Interface mutations in a minibinder designed against low molecular weight phosphotyrosine protein phosphatase

Target, a vertebrate low molecular weight phosphotyrosine protein phosphatase: MAEVGSKSVLFVCLGNICRSPIAEAVFRKLVTDENVSDNWRIDSAATSTYEVGNPPDYRGQNCMKKHGIHMQHIARQITREDFATFDYILCMDESNLRDLNRKSNQVKNCKAKIELLGSYDPQKQLIIEDPYYGNDSDFEVVYQQCLRCCKAFLEKTH

Starting binder, 92 residues: SEEDRGLAIRMIYRALHKLAEEPQTPFIKRLIRVLEELLEALEGGGDVEAFEEAFERFEEMREAAERSPSKLARNVYKAMREAFRRYRRSIQ

Backbone model:
């Protein structure tokens, strides 16, 4: 059996343009910096179709450039296969969690642990709020939350 | 423009999704209703008269929105107002 010890994580939010691409990019950088990227399958997706086909929000792109983090993604909706093939599905808020639980109940072979990414935050900021209707400072808050949570997640699952 | 119309429509769909999960105060219910009216006008091929009528009702909510205890409602109103005003300018 190839890839014993390989792990997989899918980051999920409503539209897959503001929060989950940031979490994906941050986690990918962390595993790359730790020389463990070969151990991880990393992606992000949306619960909805609203933004399918679009790149990340330009405010998030600017935030990632400011922090020297490469982010490249095209929004897609979560699929039935995602529930069967990812070890972890980490979402941003309670609305995401409810949507994911509803979708997972419609598939027979959900392997994924579906959790809030914020549950890993050492500062106990459980909810990563949607910055879509906000401003650049809201994107910075999302970034900082994702950084803390992804570090803790990697430590716990490494 | 069609780009401005399309963006406003997507923003309304996202807003309605999120507002449905807020406590359903009279203000939140009113905001949902007006956004649904704007959505209908925009999806109906961009009916300018229907849009202007719904936008007037939306604008009448400005002071109440600024005073709303819901951070989501304040942010949605501000962002939607900017999007609707941009669309409105583009069709003049």
């Amino acid at each position: 059996m190839a890839e014993v010890g390989s792990k997989s994580v899918l980051f999920v939010c409503l539209g897959n343009i503001c929060r989950s691409p940031i979490a994906e990019a941050v986690f990918r950088k962390l595993v790359t910096d730790e020389n463990v990227s070969d151990n991880w399958r990393i992606d992000s997706a949306a619960t909805s179709t609203y933004e399918v086909g679009n790149p990340p929000d330009y405010r998030g792109q600017n935030c990632m450039k400011k922090h020297g983090i490469h982010m490249q993604h095209i929004a897609r909706q979560i699929t039935r296969e995602d529930f069967a093939t990812f070890d972890y599905i980490l979402c941003m808020d309670e609305s995401n969690l409810r949507d994911l639980n509803r979708k997972s109940n419609q598939v027979k072979n959900c392997k994924a642990k579906i959790e809030l990414l914020g549950s890993y935050d050492p500062q106990k900021q459980l909810i990563i709020e949607d910055p879509y209707y906000g401003n650049d400072s809201d994107f910075e808050v999302v970034y900082q939350q994702c950084l803390r949570c992804c570090k803790a997640f990697l430590e716990k699952t490494h | 423009s069609e780009e401005d119309r399309g963006l406003a429509i997507r923003m309304i769909y996202r807003a309605l999704h999120k507002l449905a999960e807020e406590p359903q105060t009279p203000f939140i219910k009113r905001l949902i209703r007006v956004l649904e009216e704007l959505l209908e006008a925009l999806e109906g091929g961009g009916d300018v008269e229907a849009f202007e009528e719904a936008f007037e009702r939306f604008e009448e909510m400005r002071e109440a929105a600024e005073r709303s205890p819901s951070k989501l409602a304040r942010n949605v109103y501000k962002a939607m107002r900017e999007a609707f005003r941009r669309y409105r300018r583009s069709i003049q």

The site comprised the target's loop residues Leu14, Gly15, Tyr50, Glu51, Asn54, Asp130, Tyr132 and Tyr133, together with Ser95 and Arg98 in a helical region. The binder faced it with helix 1, from Arg10 to Glu21, and with Asn75, Val76 and Ala79 of helix 4. All structures and effects described here were computed by structure prediction, and none was measured.

A candidate with glutamine in place of Glu21 and valine in place of Ala79 was predicted to bind more loosely than the starting design. On helix 1, Glu21 had packed against and hydrogen-bonded to the target's Ser95 while forming a salt bridge with its Arg98. The neutral glutamine kept only the hydrogen bond. On helix 4, valine lay against the target's Tyr133, as alanine had. The lost charge pair was a plausible cause, but the valine could also have contributed. Neither mutation was kept.

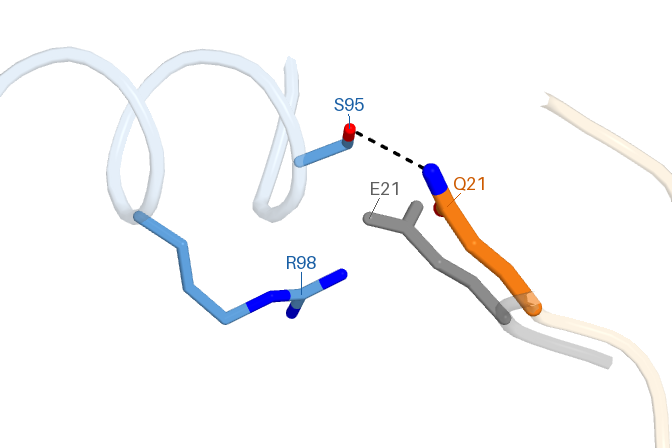
Glutamine in place of Glu21 near the target's Ser95 and Arg98, with the old side chain in gray, the new one in orange and target residues in blue. Dashes in these pictures mark polar contacts in a single prediction; the text follows the consensus of the predictions, so the two can differ.

With lysine in place of Ala79, the modelled interaction was essentially undisturbed. Lysine preserved the packing on the target's Tyr133, though it brought a positive charge near the target's Arg59. The position evidently had room for a long, flexible side chain, but the starting design remained the best so far.

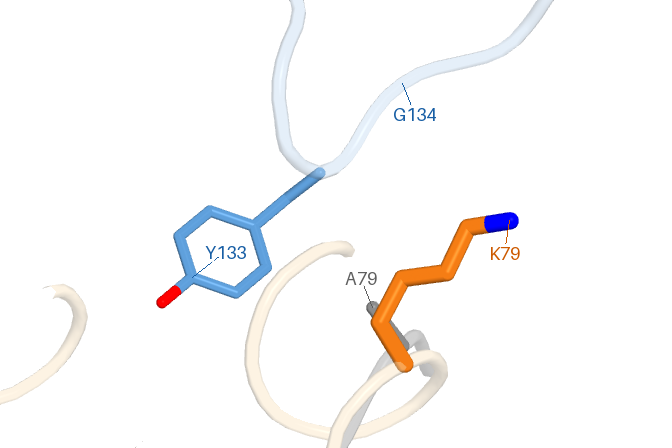
Lysine in place of Ala79, shown with the target's Tyr133 and Gly134.

The binder with tyrosine in place of Val76 was a far weaker predicted hit than the best design so far. Valine had packed on the target's Tyr133 from helix 4. The mutant could not be placed reliably on the target, so its contacts could not be read. A large ring may have been a poor fit for the space occupied by a compact aliphatic group, and valine was retained.

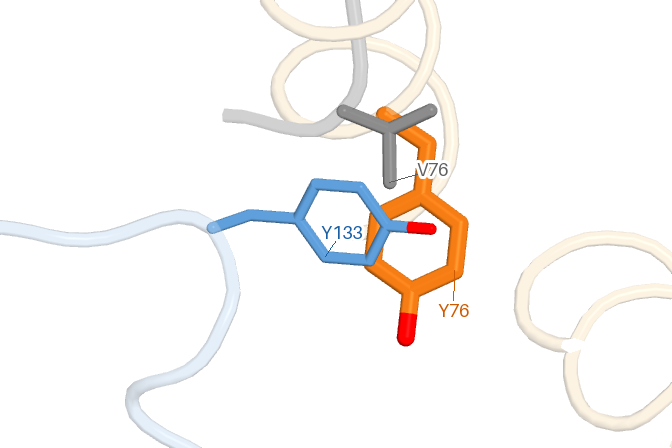
Tyrosine in place of Val76, beside the target's Tyr133.

The candidate with leucine in place of Glu21 was expected to bind the target less well. Leucine can form neither a salt bridge nor a side-chain hydrogen bond, and it only grazed the target's Ser95 and Arg98. The binder's Arg14 also traded its packing on the target's Tyr50 for packing on Tyr133. The result suggested that this polar edge of the site needed a polar partner, and the mutation was dropped.

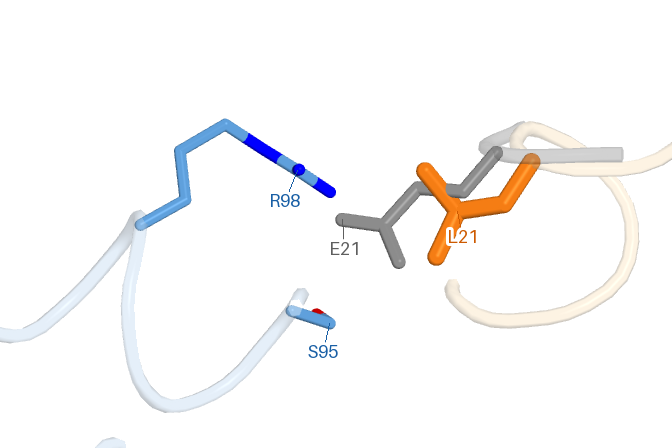
Leucine in place of Glu21, shown with the target's Ser95 and Arg98.

When aspartate in place of Glu21 was set against the best design so far, predicted binding was indistinguishable. The shorter acid gave up the packing on the target's Ser95 but kept both the hydrogen bond to it and the salt bridge with Arg98. The polar interactions therefore seemed to matter more than exact side-chain length. Glutamate stayed.

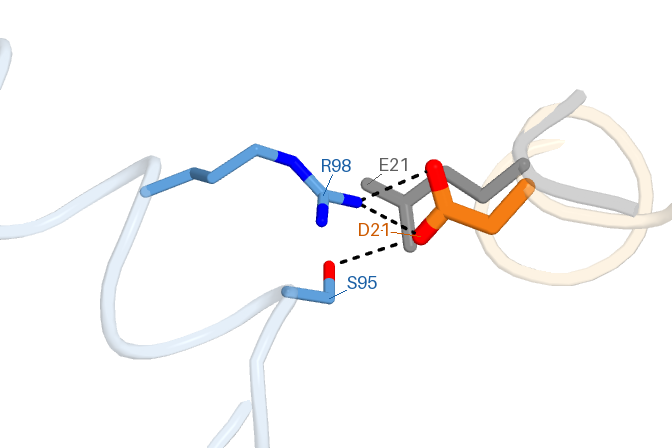
Aspartate in place of Glu21, shown with the target's Ser95 and Arg98.

Isoleucine in place of Ala79 was flagged as probably looser than the best design so far. It still packed on the target's Tyr133, but on helix 1 the binder's Lys18 lost its salt bridge with the target's Asp130. Since lysine had been tolerated at position 79, size alone was an unlikely explanation. Isoleucine branches at the beta carbon, and this rigid bulk near the backbone may have disturbed the fit. Alanine was retained.

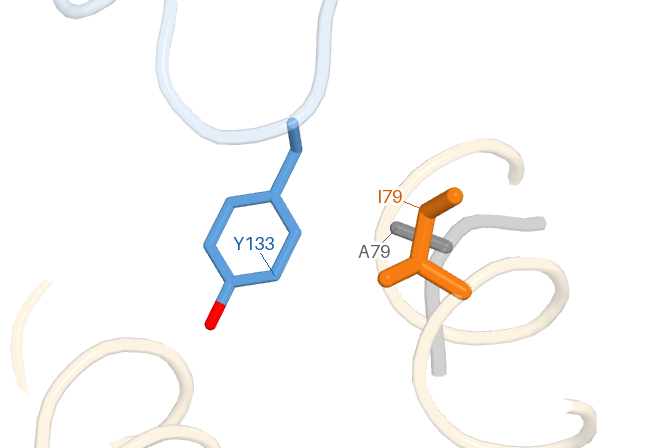
Isoleucine in place of Ala79, beside the target's Tyr133.

With asparagine in place of Val76 and valine in place of Ala79, the predicted interaction was severely undermined. Both original residues had packed on the target's Tyr133, and the mutant yielded no dependable model of the complex. Asparagine put a polar amide at a hydrophobic contact, while valine added beta branching one helical turn away. Their effects could not be separated, and both were discarded.

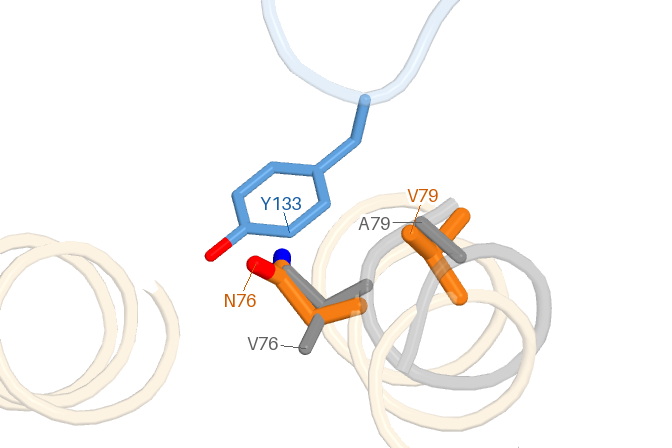
Asparagine in place of Val76 and valine in place of Ala79, shown with the target's Tyr133.

The binder with isoleucine in place of Tyr13 was a weaker predicted hit. Isoleucine packed on the target's Tyr50 from helix 1, as tyrosine had, but neighbouring contacts shifted. The binder's Arg14 exchanged Tyr50 for the target's Tyr133, Ala15 went from a backbone hydrogen bond with Tyr133 to packing on it, and Asn75 gained a hydrogen bond to the Tyr133 backbone. The binder's Lys18 was also no longer close to the target's Arg19. These mixed changes did not clearly explain the decline, and the mutation was not kept.

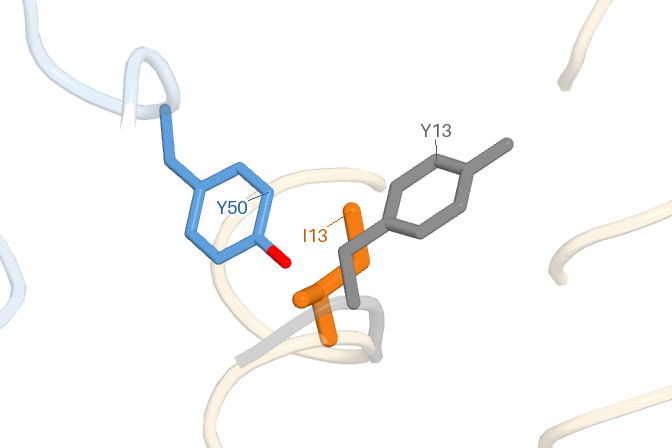
Isoleucine in place of Tyr13, beside the target's Tyr50.

The candidate with tryptophan in place of Ala15 and methionine in place of Asn75 was expected to bind the target far worse. Ala15 had made a backbone hydrogen bond to the target's Tyr133, and Asn75 had packed on the same residue from the other helix. No trustworthy binding arrangement emerged for the mutant. Enlarging both side chains may have left too little room for Tyr133, although neither could be blamed individually. The starting design remained the best so far.

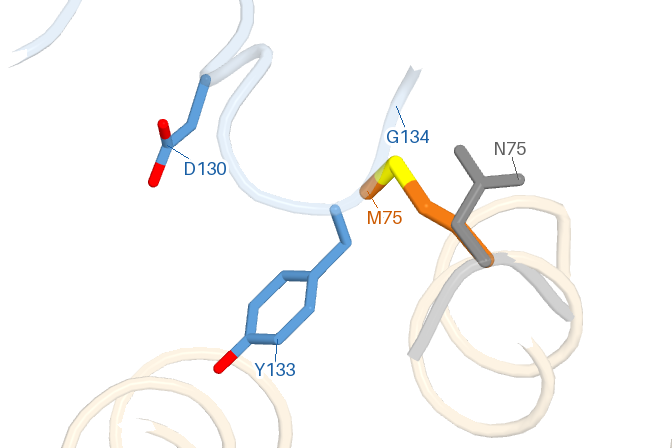
Methionine in place of Asn75, with the variant laid onto the earlier design's pose near the target's Asp130, Tyr133 and Gly134.

When a candidate with leucine in place of both Tyr13 and Lys18 was set against the best design so far, its predicted binding was superior. Leu13 maintained the packing on the target's Tyr50. Lys18 had formed a salt bridge with the target's Asp130 but had also sat near the like charge of its Arg19. Leu18 shed both interactions and packed on Asp130 and Tyr133. The binder's Arg14, Ala15 and Asn75 shifted as they had with isoleucine at position 13, so that rearrangement alone was unlikely to explain the gain. Added hydrophobic contact at position 18, or leucine's good fit to a helix at position 13, may have helped. Both mutations were carried forward in the new best design so far.

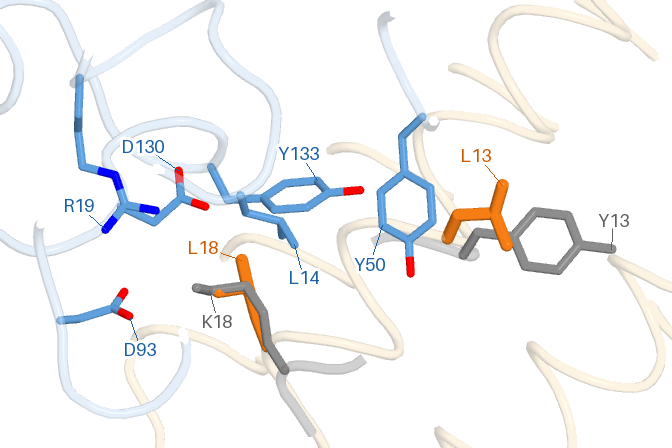
Leucine in place of Lys18 and of Tyr13, shown with the target's Leu14, Arg19, Tyr50, Asp93, Asp130 and Tyr133.

Histidine in place of Arg14 was flagged as probably tighter than the best design so far. In that design, the arginine had reached from helix 1 to pack on the target's Leu14, Asp130, Tyr132 and Tyr133, forming a salt bridge with Asp130. Histidine instead packed on the target's Tyr50 and Tyr132 and hydrogen-bonded to its Glu51. A compact ring with polar nitrogens apparently suited this aromatic and acidic patch well enough to outweigh the lost salt bridge. This candidate, carrying Leu13, His14 and Leu18, became the best design so far.

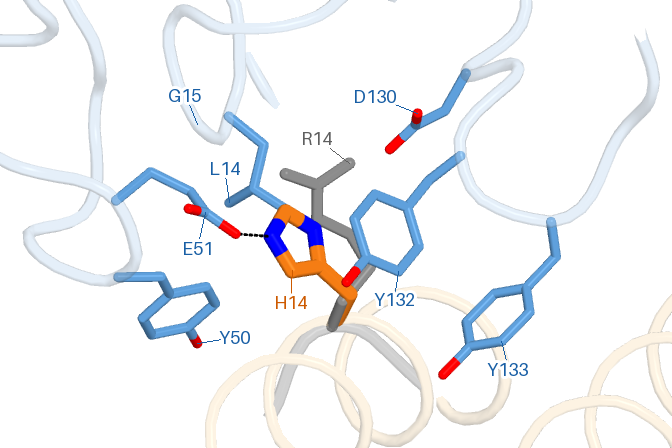
Histidine in place of Arg14, shown with the target's Leu14, Gly15, Tyr50, Glu51, Asp130, Tyr132 and Tyr133.

With threonine in place of Ala15 and glutamine in place of Glu21, the modelled interaction was greatly undermined. Threonine hydrogen-bonded to the target's Tyr133 where alanine had packed on it, and glutamine exchanged the salt bridge with the target's Arg98 for a hydrogen bond to Ser95. The binder's His14 left Tyr50 and Glu51 for the target's Leu14 and Asp130. The binder's Leu18 lost its contact with Asp130, while Met11 gained packing on Tyr133. This candidate alone could not show which mutation was responsible, and neither was kept.

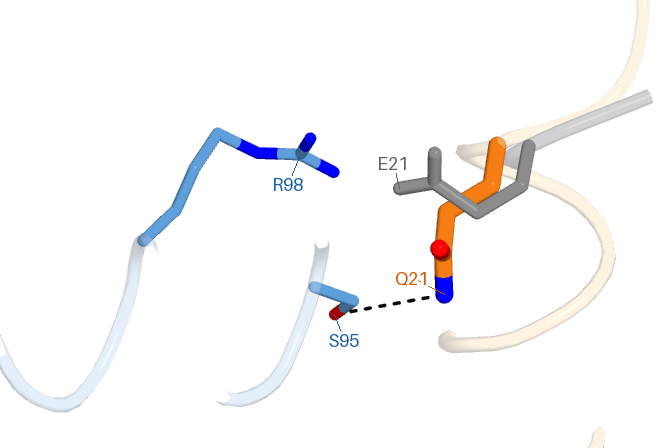
Glutamine in place of Glu21, shown with the target's Ser95 and Arg98.

The binder with only threonine in place of Ala15 was a far weaker predicted hit than the best design so far. Threonine both packed on and hydrogen-bonded to the target's Tyr133, and the binder's Met11 again gained contact with that ring. However, His14 once more gave up the target's Tyr50 and Glu51 for Leu14 and Asp130. Threonine was thus sufficient for a large loss, probably because even modest extra bulk at this position altered how helix 1 sat. Alanine was retained.

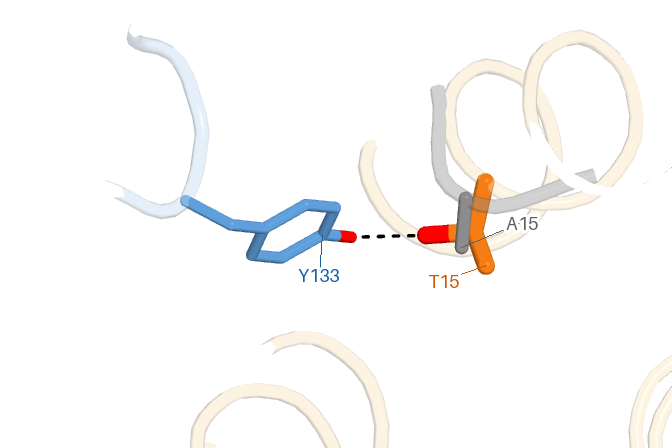
Threonine in place of Ala15, beside the target's Tyr133.

The candidate with tyrosine in place of Glu21 was expected to bind the target about equally well. The salt bridge with the target's Arg98 gave way to a hydrogen bond with the same residue, and the ring packed on Ser95. A negative charge therefore appeared dispensable if the side chain still made a polar contact with Arg98, as aspartate and tyrosine did and leucine and glutamine did not. The best design so far was unchanged.

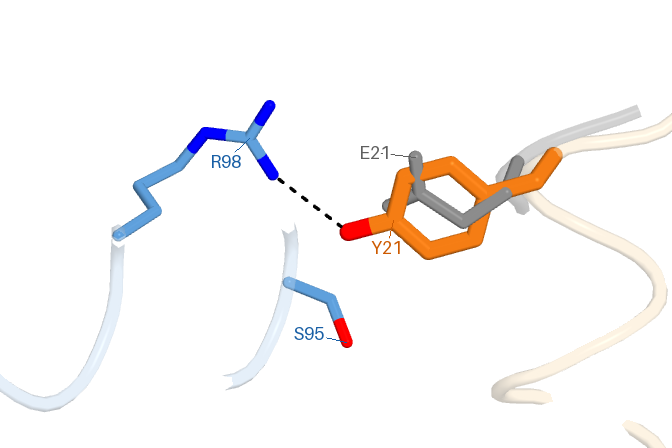
Tyrosine in place of Glu21, shown with the target's Ser95 and Arg98.

When a candidate with phenylalanine in place of Arg10 and glutamine in place of His17 was set against the best design so far, its predicted binding was greatly inferior. Phenylalanine packed on the target's Tyr50, Glu51 and Tyr132 but could not replace the arginine's salt bridge with Glu51. Further along helix 1, glutamine kept the packing on the target's Leu14 and lost the hydrogen bond to Ser95. The binder's His14 also switched its hydrogen bond from Glu51 to the target's Asp130. Leaving Glu51 without its polar partners may have been costly, but the two mutations were not separated. Both were discarded.

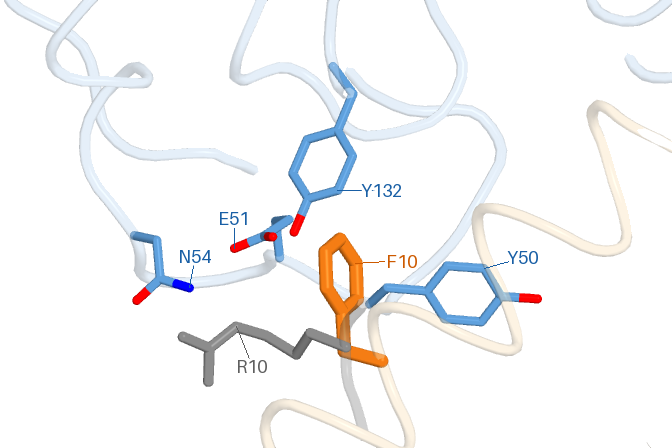
Phenylalanine in place of Arg10, shown with the target's Tyr50, Glu51, Asn54 and Tyr132.

Lysine in place of Leu18, together with isoleucine in place of Val76, was flagged as probably looser than the best design so far. Lysine restored the salt bridge with the target's Asp130 and still packed on Asp130 and Tyr133, while isoleucine packed on Tyr133 as valine had. The binder's Asn75 lost its hydrogen bond to the Tyr133 backbone. Meanwhile, His14 gained packing on Tyr133, Ala15 a backbone hydrogen bond to it, and Glu21 a hydrogen bond to the target's Ser95. The contacts offered no clear explanation, and either mutation could have been responsible. Neither was kept.

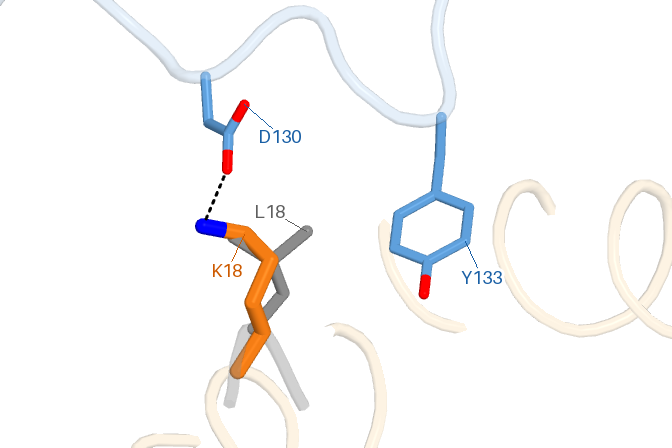
Lysine in place of Leu18, shown with the target's Asp130 and Tyr133.

The best design overall carried leucine in place of Tyr13, histidine in place of Arg14 and leucine in place of Lys18. Its interface was modelled with confidence, and it was predicted to bind far better than the starting design.

Final binder: SEEDRGLAIRMILHALHLLAEEPQTPFIKRLIRVLEELLEALEGGGDVEAFEEAFERFEEMREAAERSPSKLARNVYKAMREAFRRYRRSIQ

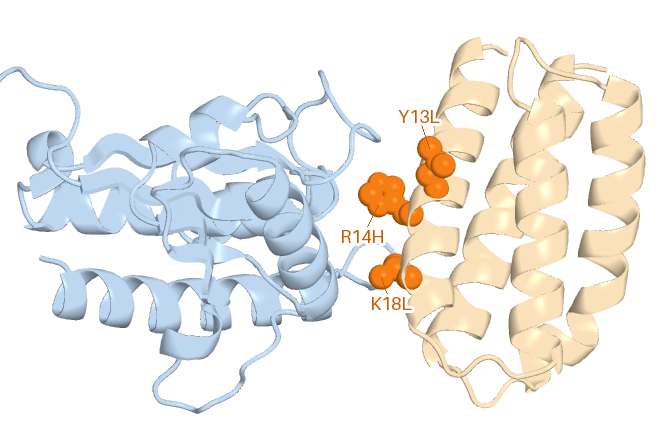
The whole final complex, with the target in pale blue, the binder in pale orange and the side chains that differ from the start as orange spheres.

Overall, the predictions favored a close, largely nonpolar fit around the target's Tyr133, supplied by the binder's Ala15, Leu18, Val76 and Ala79, with backbone-mediated hydrogen bonds involving Met11 and Asn75. They favored a very small residue at position 15, valine at 76, and alanine or a flexible, unbranched chain at 79. Threonine at 15, tyrosine at 76 and isoleucine at 79 each lowered predicted binding on their own, so added bulk or branching near Tyr133 was the main thing to avoid.

At the target's Tyr50, Glu51 and Tyr132, the predictions favored histidine over arginine at binder position 14, supported by the Arg10 salt bridge with Glu51 and by Met11 packing on Tyr132. Leucines at 13 and 18 were favored as a pair, whereas isoleucine alone at 13 was disfavored. At the other end of the site, His17 bridged the target's Leu14 and Ser95, although its value was not isolated from that of Arg10. For position 21, the predictions favored glutamate, aspartate or tyrosine, each able to make a polar contact with the target's Arg98, over a purely hydrophobic side chain.